The target is Nodulin-13 from Medicago truncatula.

Target sequence: MGVITSESEYVSSLSAEKLYRGIVEDGNIIYPKALPRFIEKAETLEGDGGPGTIKKLTFVGDFGSTKQHIDMVDRENCAYTYSVYEGIALSDQPLEKIVFEFKLVPTPEEGCIVKSTTKYYTKGDDIELSKDYLEAGIERFEGFTKAVESFLLANPDYNKDSN

Starting binder sequence: EEPFSFAEVAAEAKKELMEDYGYSKRDIANAFYKLVSSGIASKIDSYEELRDTLLEELRKILSQ

Modelled complex:
Amino acid sequence: MGVITSESEYVSSLSAEKLYRGIVEDGNIIYPKALPRFIEKAETLEGDGGPGTIKKLTFVGDFGSTKQHIDMVDRENCAYTYSVYEGIALSDQPLEKIVFEFKLVPTPEEGCIVKSTTKYYTKGDDIELSKDYLEAGIERFEGFTKAVESFLLANPDYNKDSN
Amino acid sequence: EEPFSFAEVAAEAKKELMEDYGYSKRDIANAFYKLVSSGIASKIDSYEELRDTLLEELRKILSQ
């Protein structure tokens, strides 16, 4: 089993705490609202949000679903890791799983740097993945994250109901 | 009720592409995923536009 790693980062004007809360703690509410043409439903199937939790995203138009297996949650450092073992993200690639990691690093201007790492666990040691597929994976992860960011920027009063 | 339900339109387009064109559910899902990832899906405002855009993507994917 080999591992292929993709990394990317971008700068957000949202604080690390606000963006982390939106993605990790409130994702079941926010994802369908932030990506209404893609995500029909987001729900927790098992667990309380910590390691071992299973979350499910259901796509619009009966295009299926994917399960996220939560591996690590570190609220203090705004870090989060989850694994996907099947679904459209793997496509027909010779993969055992994909592991998605991110960390939000505060900036002096009250925003954060969104650092992401995607690890592709291949079914053999000599397997290569195309650059187009790897780039699509980066765009996909950043697209979900930026959608949450945009929703939170457009809805600054969202947090008032959370206590 | 809204004049354009993207979820209903997407489900109907999938049905047409499977039944009338013979594409598999998996290939259609991959094409749809590419449209959403690229941001094109947010600009689509009709059944015909969604179906034709998916068909174009399917032809690209399967002609390689």
């Amino acid at each position: 089993m080999g591992v292929i790693t993709s990394e990317s980062e971008y700068v957000s004007s949202l604080s690390a705490e606000k963006l982390y809360r939106g993605i990790v703690e409130d994702g079941n509410i926010i994802y369908p609202k932030a990506l209404p043409r893609f995500i029909e439903k987001a729900e927790t199937l098992e667990g309380d949000g910590g390691p071992g939790t299973i979350k499910k995203l259901t796509f619009v138009g009966d295009f299926g679903s994917t399960k996220q297996h939560i591996d690590m949650v570190d609220r203090e450092n705004c870090a989060y890791t989850y694994s996907v073992y099947e679904g459209i993200a793997l496509s027909d690639q010779p993969l055992e799983k994909i592991v998605f990691e991110f960390k939000l690093v505060p900036t002096p201007e009250e925003g954060c740097i969104v650092k992401s790492t995607t690890k592709y666990y291949t079914k053999g040691d000599d397997i290569e993945l195309s650059k187009d597929y790897l780039e699509a994976g980066i765009e996909r992860f950043e697209g979900f994250t930026k959608a949450v960011e945009s929703f939170l920027l457009a809805n600054p009063d969202y947090n008032k109901d959370s206590n | 009720e809204e004049p354009f339900s993207f979820a209903e339109v997407a489900a109907e387009a999938k049905k047409e592409l499977m039944e009338d064109y013979g594409y598999s559910k998996r290939d259609i899902a991959n094409a749809f995923y590419k449209l959403v990832s690229s941001g094109i899906a947010s600009k689509i405002d009709s059944y015909e536009e969604l179906r034709d855009t998916l068909l174009e993507e399917l032809r690209k994917i399967l002609s390689q």

All structures and outcomes here are computed predictions, not measurements.

## Mutant 1

Problem: What do the binder substitutions Y33Q, in helix 2, and K43Y, in a loop, do?

Solution: Predicted affinity decreases slightly. Neither version docks convincingly, so contacts cannot explain why. The starting sequence remains the working design.

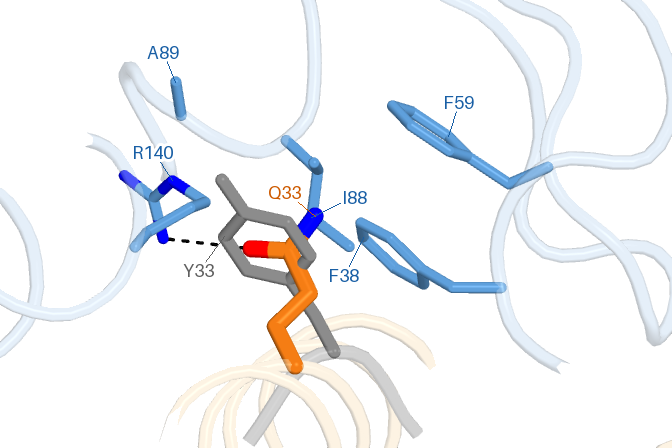
Y33Q is shown with the old side chain gray, the new one orange and target residues, including F59, I88 and R140, blue. Dashes in these pictures mark polar contacts in a single prediction; the discussion ignores those that don't recur across predictions.

## Mutant 2

Problem: How does the binder fare with K25H and F32W in helix 2, plus loop substitutions V36Y and S42Q?

Solution: Predicted binding is essentially unchanged. Despite the added aromatic surface, no reliable binding mode emerges, and nothing is kept.

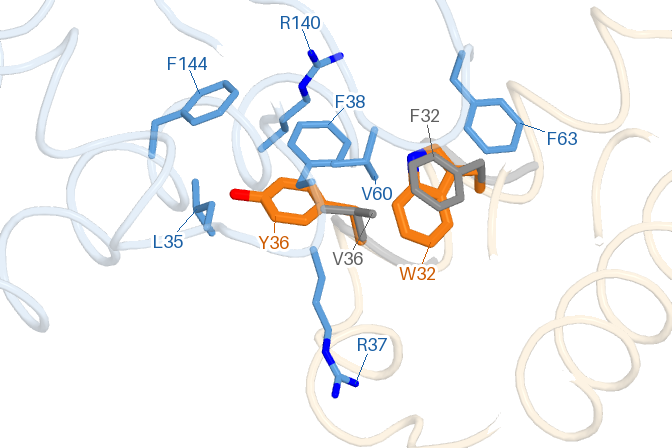
F32W and V36Y appear with target F38, F63 and F144.

## Mutant 3

Problem: What follows from F6M in helix 1 and A41F in a loop?

Solution: Predicted affinity increases greatly, and this becomes the working design. The binder now docks in a defined way: M6 lies against target R37 and V60, while F41 meets target F38 and hydrogen-bonds through its backbone to target R37. Flexible methionine and an aromatic pairing plausibly suit these surfaces, though neither can be credited alone.

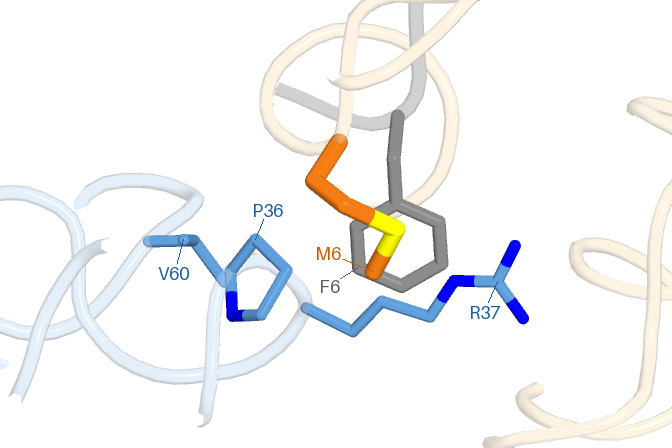
F6M is shown with target P36, R37 and V60.

## Mutant 4

Problem: What happens when N30L in helix 2 joins loop substitutions S37G and F41L?

Solution: Predicted binding is sharply reduced, so all are discarded. L30 loses asparagine's hydrogen bond to target D92, and G37 loses serine's to the target R140 backbone. L41 still meets target F38, though perhaps less snugly than a ring does.

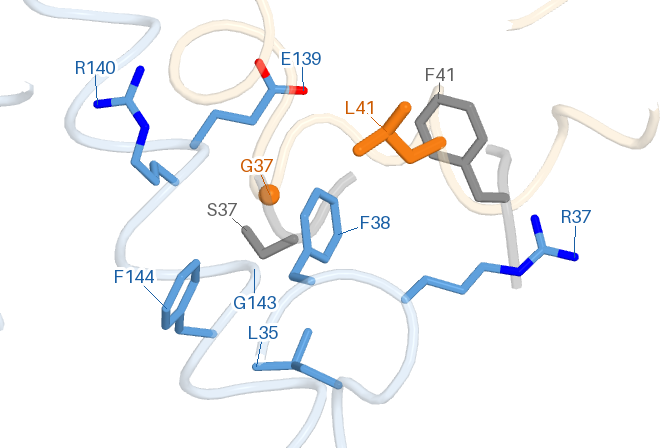
S37G and F41L appear with target R37, F38, R140 and F144.

## Mutant 5

Problem: How do Y33M in helix 2 and D45W in a loop affect the binder?

Solution: The predicted effect is strongly negative, and both are dropped. Y33 had nestled among target F59, I88, A89 and R140, whereas D45 only grazed target R37. The mutant has no dependable placement, possibly because methionine cannot fill the ring's space.

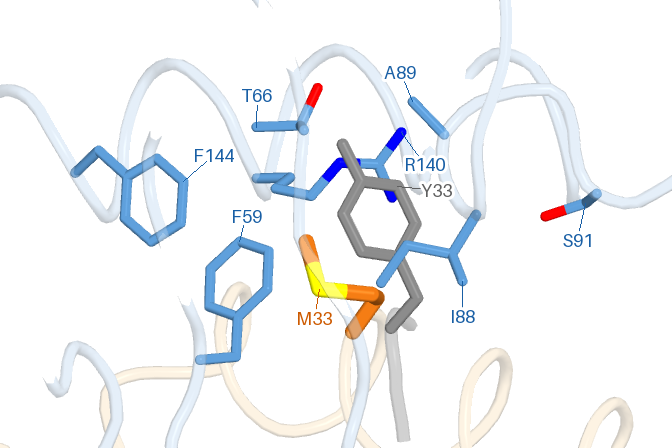
Y33M is shown with target F59, I88, A89 and R140.

## Mutant 6

Problem: What comes of M6W and A10W in helix 1 with L50E in helix 3?

Solution: Predicted affinity decreases steeply, and the working design stands. W10 reaches target F38 and V60, and E50 forms a salt bridge with target R37. However, position 6 leaves target V60, and binder E2 loses its own bridge to target R37. The bulky rings may displace a better arrangement.

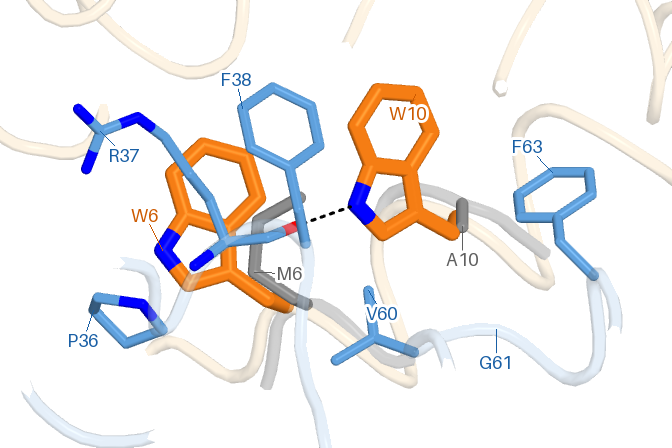
A10W and M6W appear with target R37, V60 and F63.

## Mutant 7

Problem: What is the effect of R26K, I28L and A29F in helix 2, together with S37G?

Solution: Predicted binding holds about level, and none is retained. F29 extends beyond target F63 to D62, G64 and I88, while K26 lacks the salt bridge to target D92 and G37 lacks serine's hydrogen bond. Gains and losses may cancel.

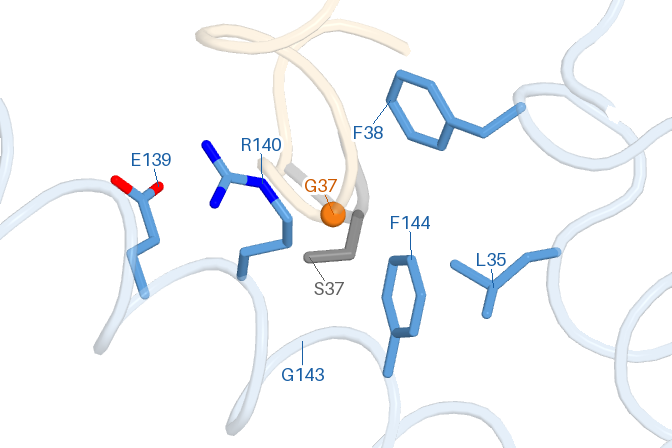
S37G is shown with target R140, G143 and F144.

## Mutant 8

Problem: How do the consecutive helix 2 substitutions D27A, I28T and A29I fare?

Solution: Predicted affinity decreases greatly, so they are set aside. The contacts explain little: position 27 makes no lasting contact, T28 still meets target F63, and I29 adds target I88. Threonine's weak preference for helices might contribute.

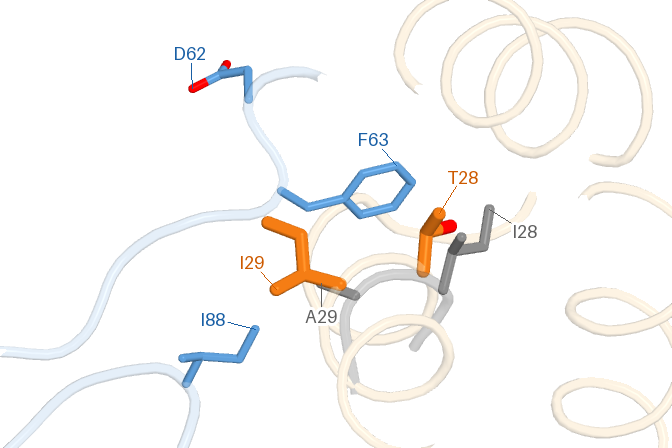
A29I and I28T appear with target D62, F63 and I88.

## Mutant 9

Problem: What results from A10M, Y33M and L50E, one in each helix, plus loop substitution S37T?

Solution: The predicted effect is large and negative, and nothing carries forward. Docking becomes uncertain, as with Y33M in mutant 5. Losing tyrosine's packing is a plausible shared cause, although neither mutant isolates it.

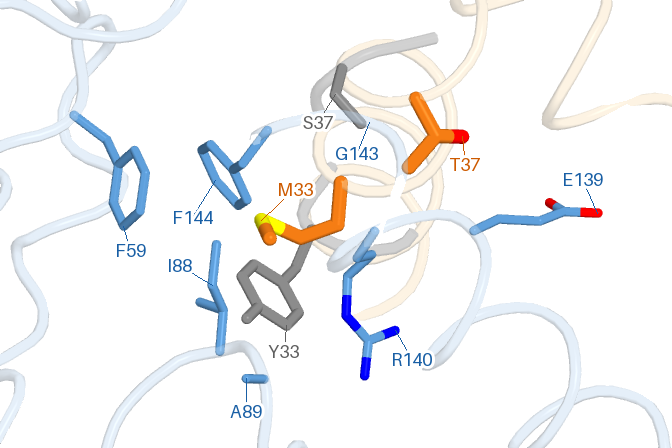
Y33M and S37T are shown with target F59, I88, R140 and F144.

## Mutant 10

Problem: What does Y33D do alongside loop substitutions S37M, F41Q and K43Q?

Solution: Predicted binding is greatly reduced, leaving the working design in place. No trustworthy complex is modelled. Polar groups replace the rings that rested on target F59 and F38, and burying a charged aspartate in tyrosine's place would probably be costly.

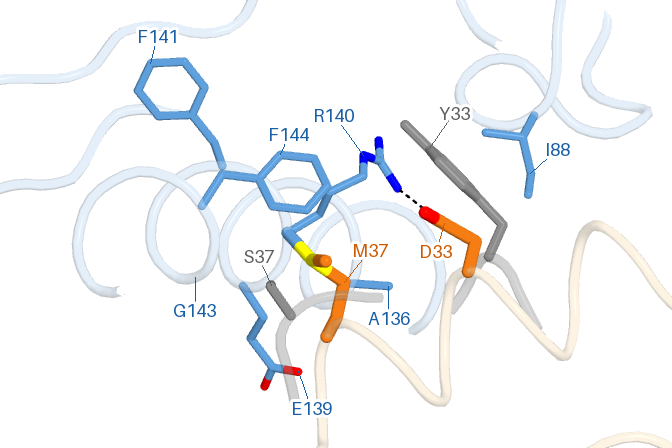
S37M and Y33D appear with target I88, R140 and F144.

## Mutant 11

Problem: How does N30L fare with loop substitutions S42E and I44V?

Solution: Predicted affinity hardly moves, and the mutant is not adopted. L30 stays against target S91 without the hydrogen bond to target D92. V44 preserves the backbone hydrogen bond to target R37, which apparently does not require isoleucine.

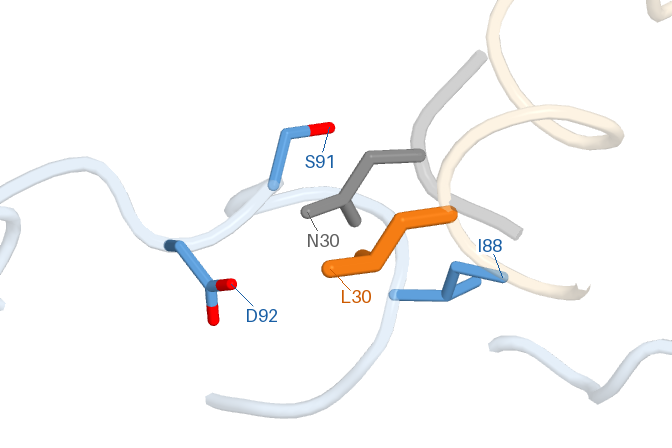
N30L is shown with target I88, S91 and D92.

## Mutant 12

Problem: What follows from Y33W and L35M in binder helix 2, with loop substitutions I44Q and D45Q?

Solution: A large decrease in predicted affinity rules them out. W33 keeps tyrosine's partners and adds target F38, M35 loses a marginal contact, and the backbone hydrogen bond to target R37 shifts from position 44 to 45. Tryptophan may be too bulky, but the contacts reveal no clear cause.

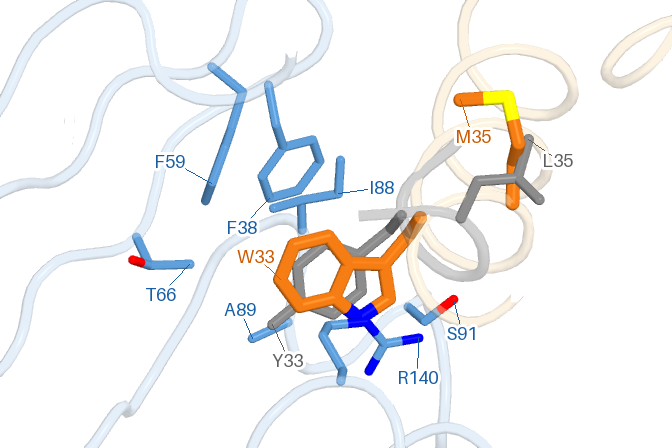
Y33W and L35M appear with target F38, F59, I88 and R140.

## Mutant 13

Problem: What happens with A10T in helix 1 and loop substitutions S37V and S42E?

Solution: Predicted binding is reduced, so none is kept. T10 adds target G61, and E42 settles against target R37. V37 adds target L35 but cannot make serine's hydrogen bond, and its branched side chain may fit poorly against the target helix at G143.

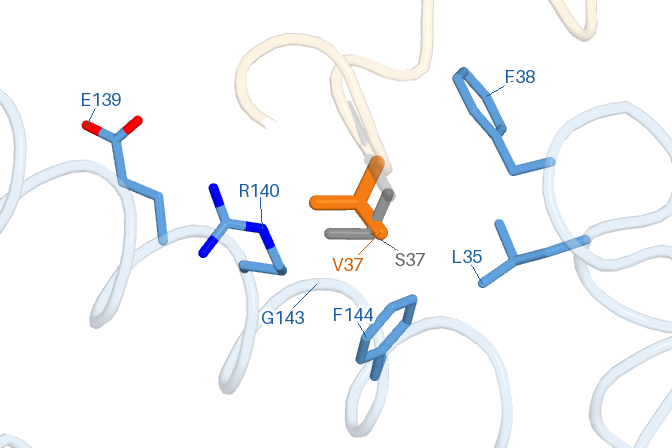
S37V is shown with target L35, R140, G143 and F144.

## Mutant 14

Problem: What does E2L, near the binder's N terminus, do together with N30L and S37G?

Solution: Predicted affinity increases, making this the working design. L2 lies against target R37 in place of a salt bridge, which binder D45 now supplies. L30 covers target I88, S91 and D92, while G37 only skims the surface. Added nonpolar packing may outweigh the lost polar bonds. Mutant 4 shared N30L and S37G, so the gap between the two reflects E2L, keeping F41, or both.

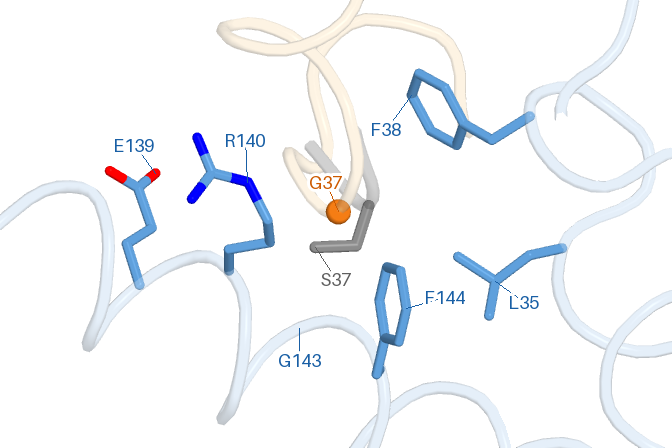
S37G appears with target L35, F38, G143 and F144.

## Mutant 15

Problem: How do R26K in helix 2 and G37A in the following loop affect the binder?

Solution: The predicted effect is roughly neutral, and the working design stays. The methyl group of A37 rests on target G143 and F144, but K26 loses arginine's hydrogen bond to the target S91 backbone. One change may offset the other.

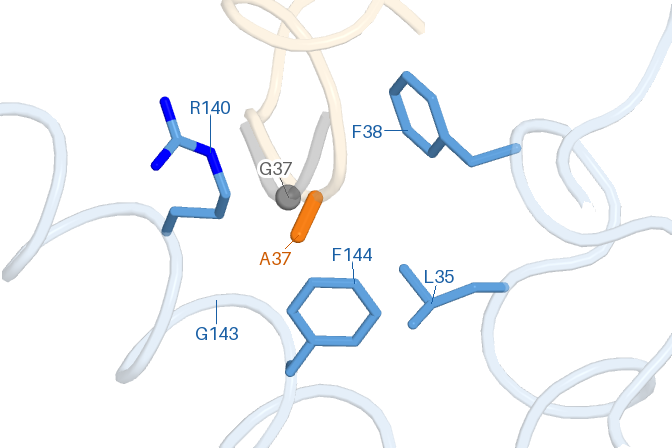
G37A is shown with target R140, G143 and F144.

## Mutant 16

Problem: What comes of A13V in helix 1 with loop substitutions G37A, I44V and D45E?

Solution: Predicted binding is slightly improved, and all four enter the working design. A37 again meets target G143 and F144, V44 keeps its backbone bond, E45 gives up the salt bridge to target R37, and V13 makes no lasting target contact. Alanine's fit is a plausible but unisolated contributor.

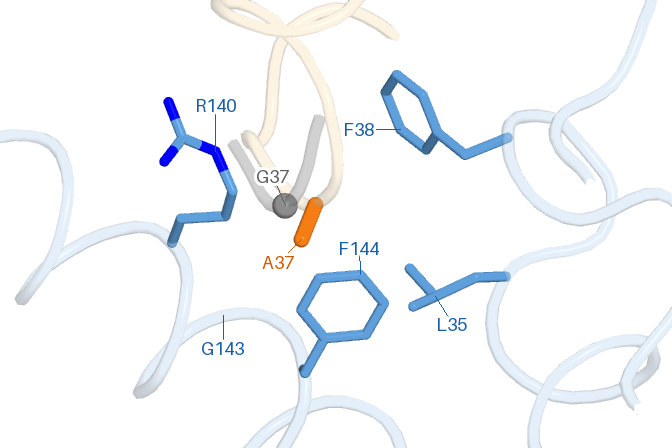
G37A appears with target F38, G143 and F144.

## Mutant 17

Problem: What is the effect of K25E and A29V, both in helix 2?

Solution: Predicted affinity stays about the same, and neither is kept. V29 sits more firmly against target F63 and I88, but E25 brings negative charge near target D62. Repulsion may cancel the packing gain.

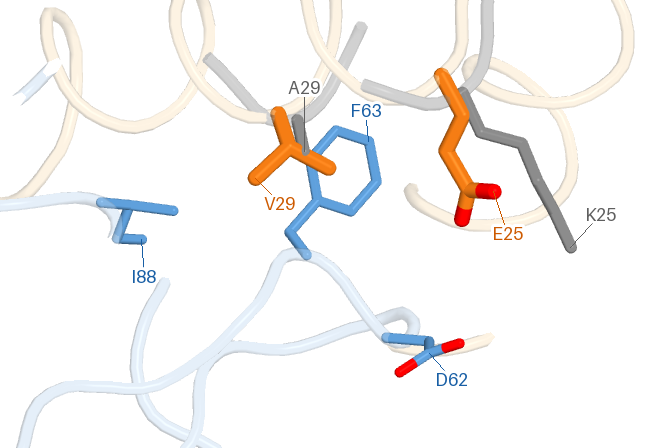
A29V and K25E are shown with target D62, F63 and I88.

## Mutant 18

Problem: How does A11R in helix 1 fare with R26K and I28P in helix 2?

Solution: Predicted affinity decreases, so these are dropped. R11 reaches target G61, and K26 trades the hydrogen bond to target S91 for a salt bridge with target D92. P28 brushes target F63 as isoleucine did, but proline may distort the helix.

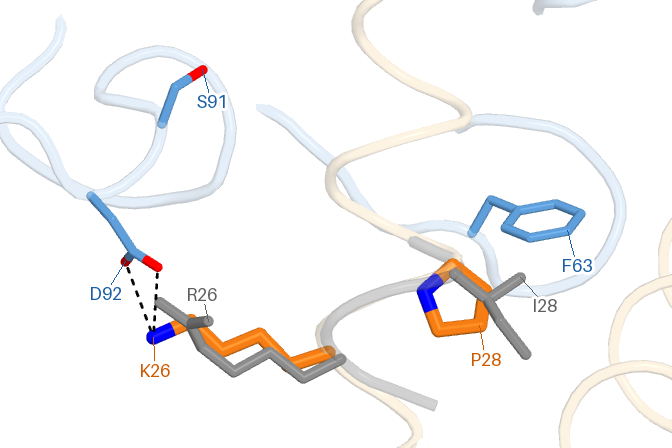
R26K and I28P appear with target F63, S91 and D92.

## What the target wants

The best design overall is mutant 16, which carries E2L, F6M, A13V, N30L, S37A, A41F, I44V and D45E and is predicted to bind far better than the start.

Final sequence: ELPFSMAEVAAEVKKELMEDYGYSKRDIALAFYKLVASGIFSKVESYEELRDTLLEELRKILSQ

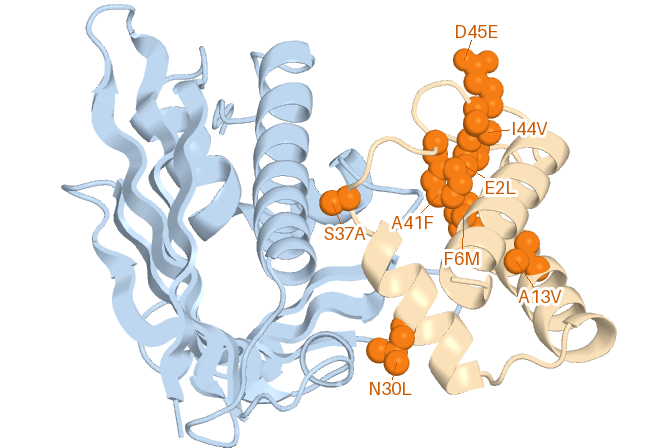
The final complex shows the target pale blue, the binder pale orange and side chains that differ from the start as orange spheres.

The predictions favor a largely hydrophobic binder face. Y33 sits among target F59, I88, A89 and R140, while binder F32, V36, I40 and F41 surround target F38. Binder L2, M6 and L50 line target R37, which also hydrogen-bonds to the binder backbone at 41 and 44. Binder A10, F32 and L54 meet target F63, and L30 covers target I88. The long, basic K14 and R26 donate hydrogen bonds to the target backbone at G61 and S91.

Because substitutions came in groups, rules for single positions are inferences. The predictions favor keeping tyrosine at 33, phenylalanine at 41 and methionine at 6, with small residues at 10 and 37. They argue against threonine, valine or methionine at 37, tryptophan at 6, 10 or 33, glutamate at 50, and threonine or proline at 28, even where such substitutions add contacts.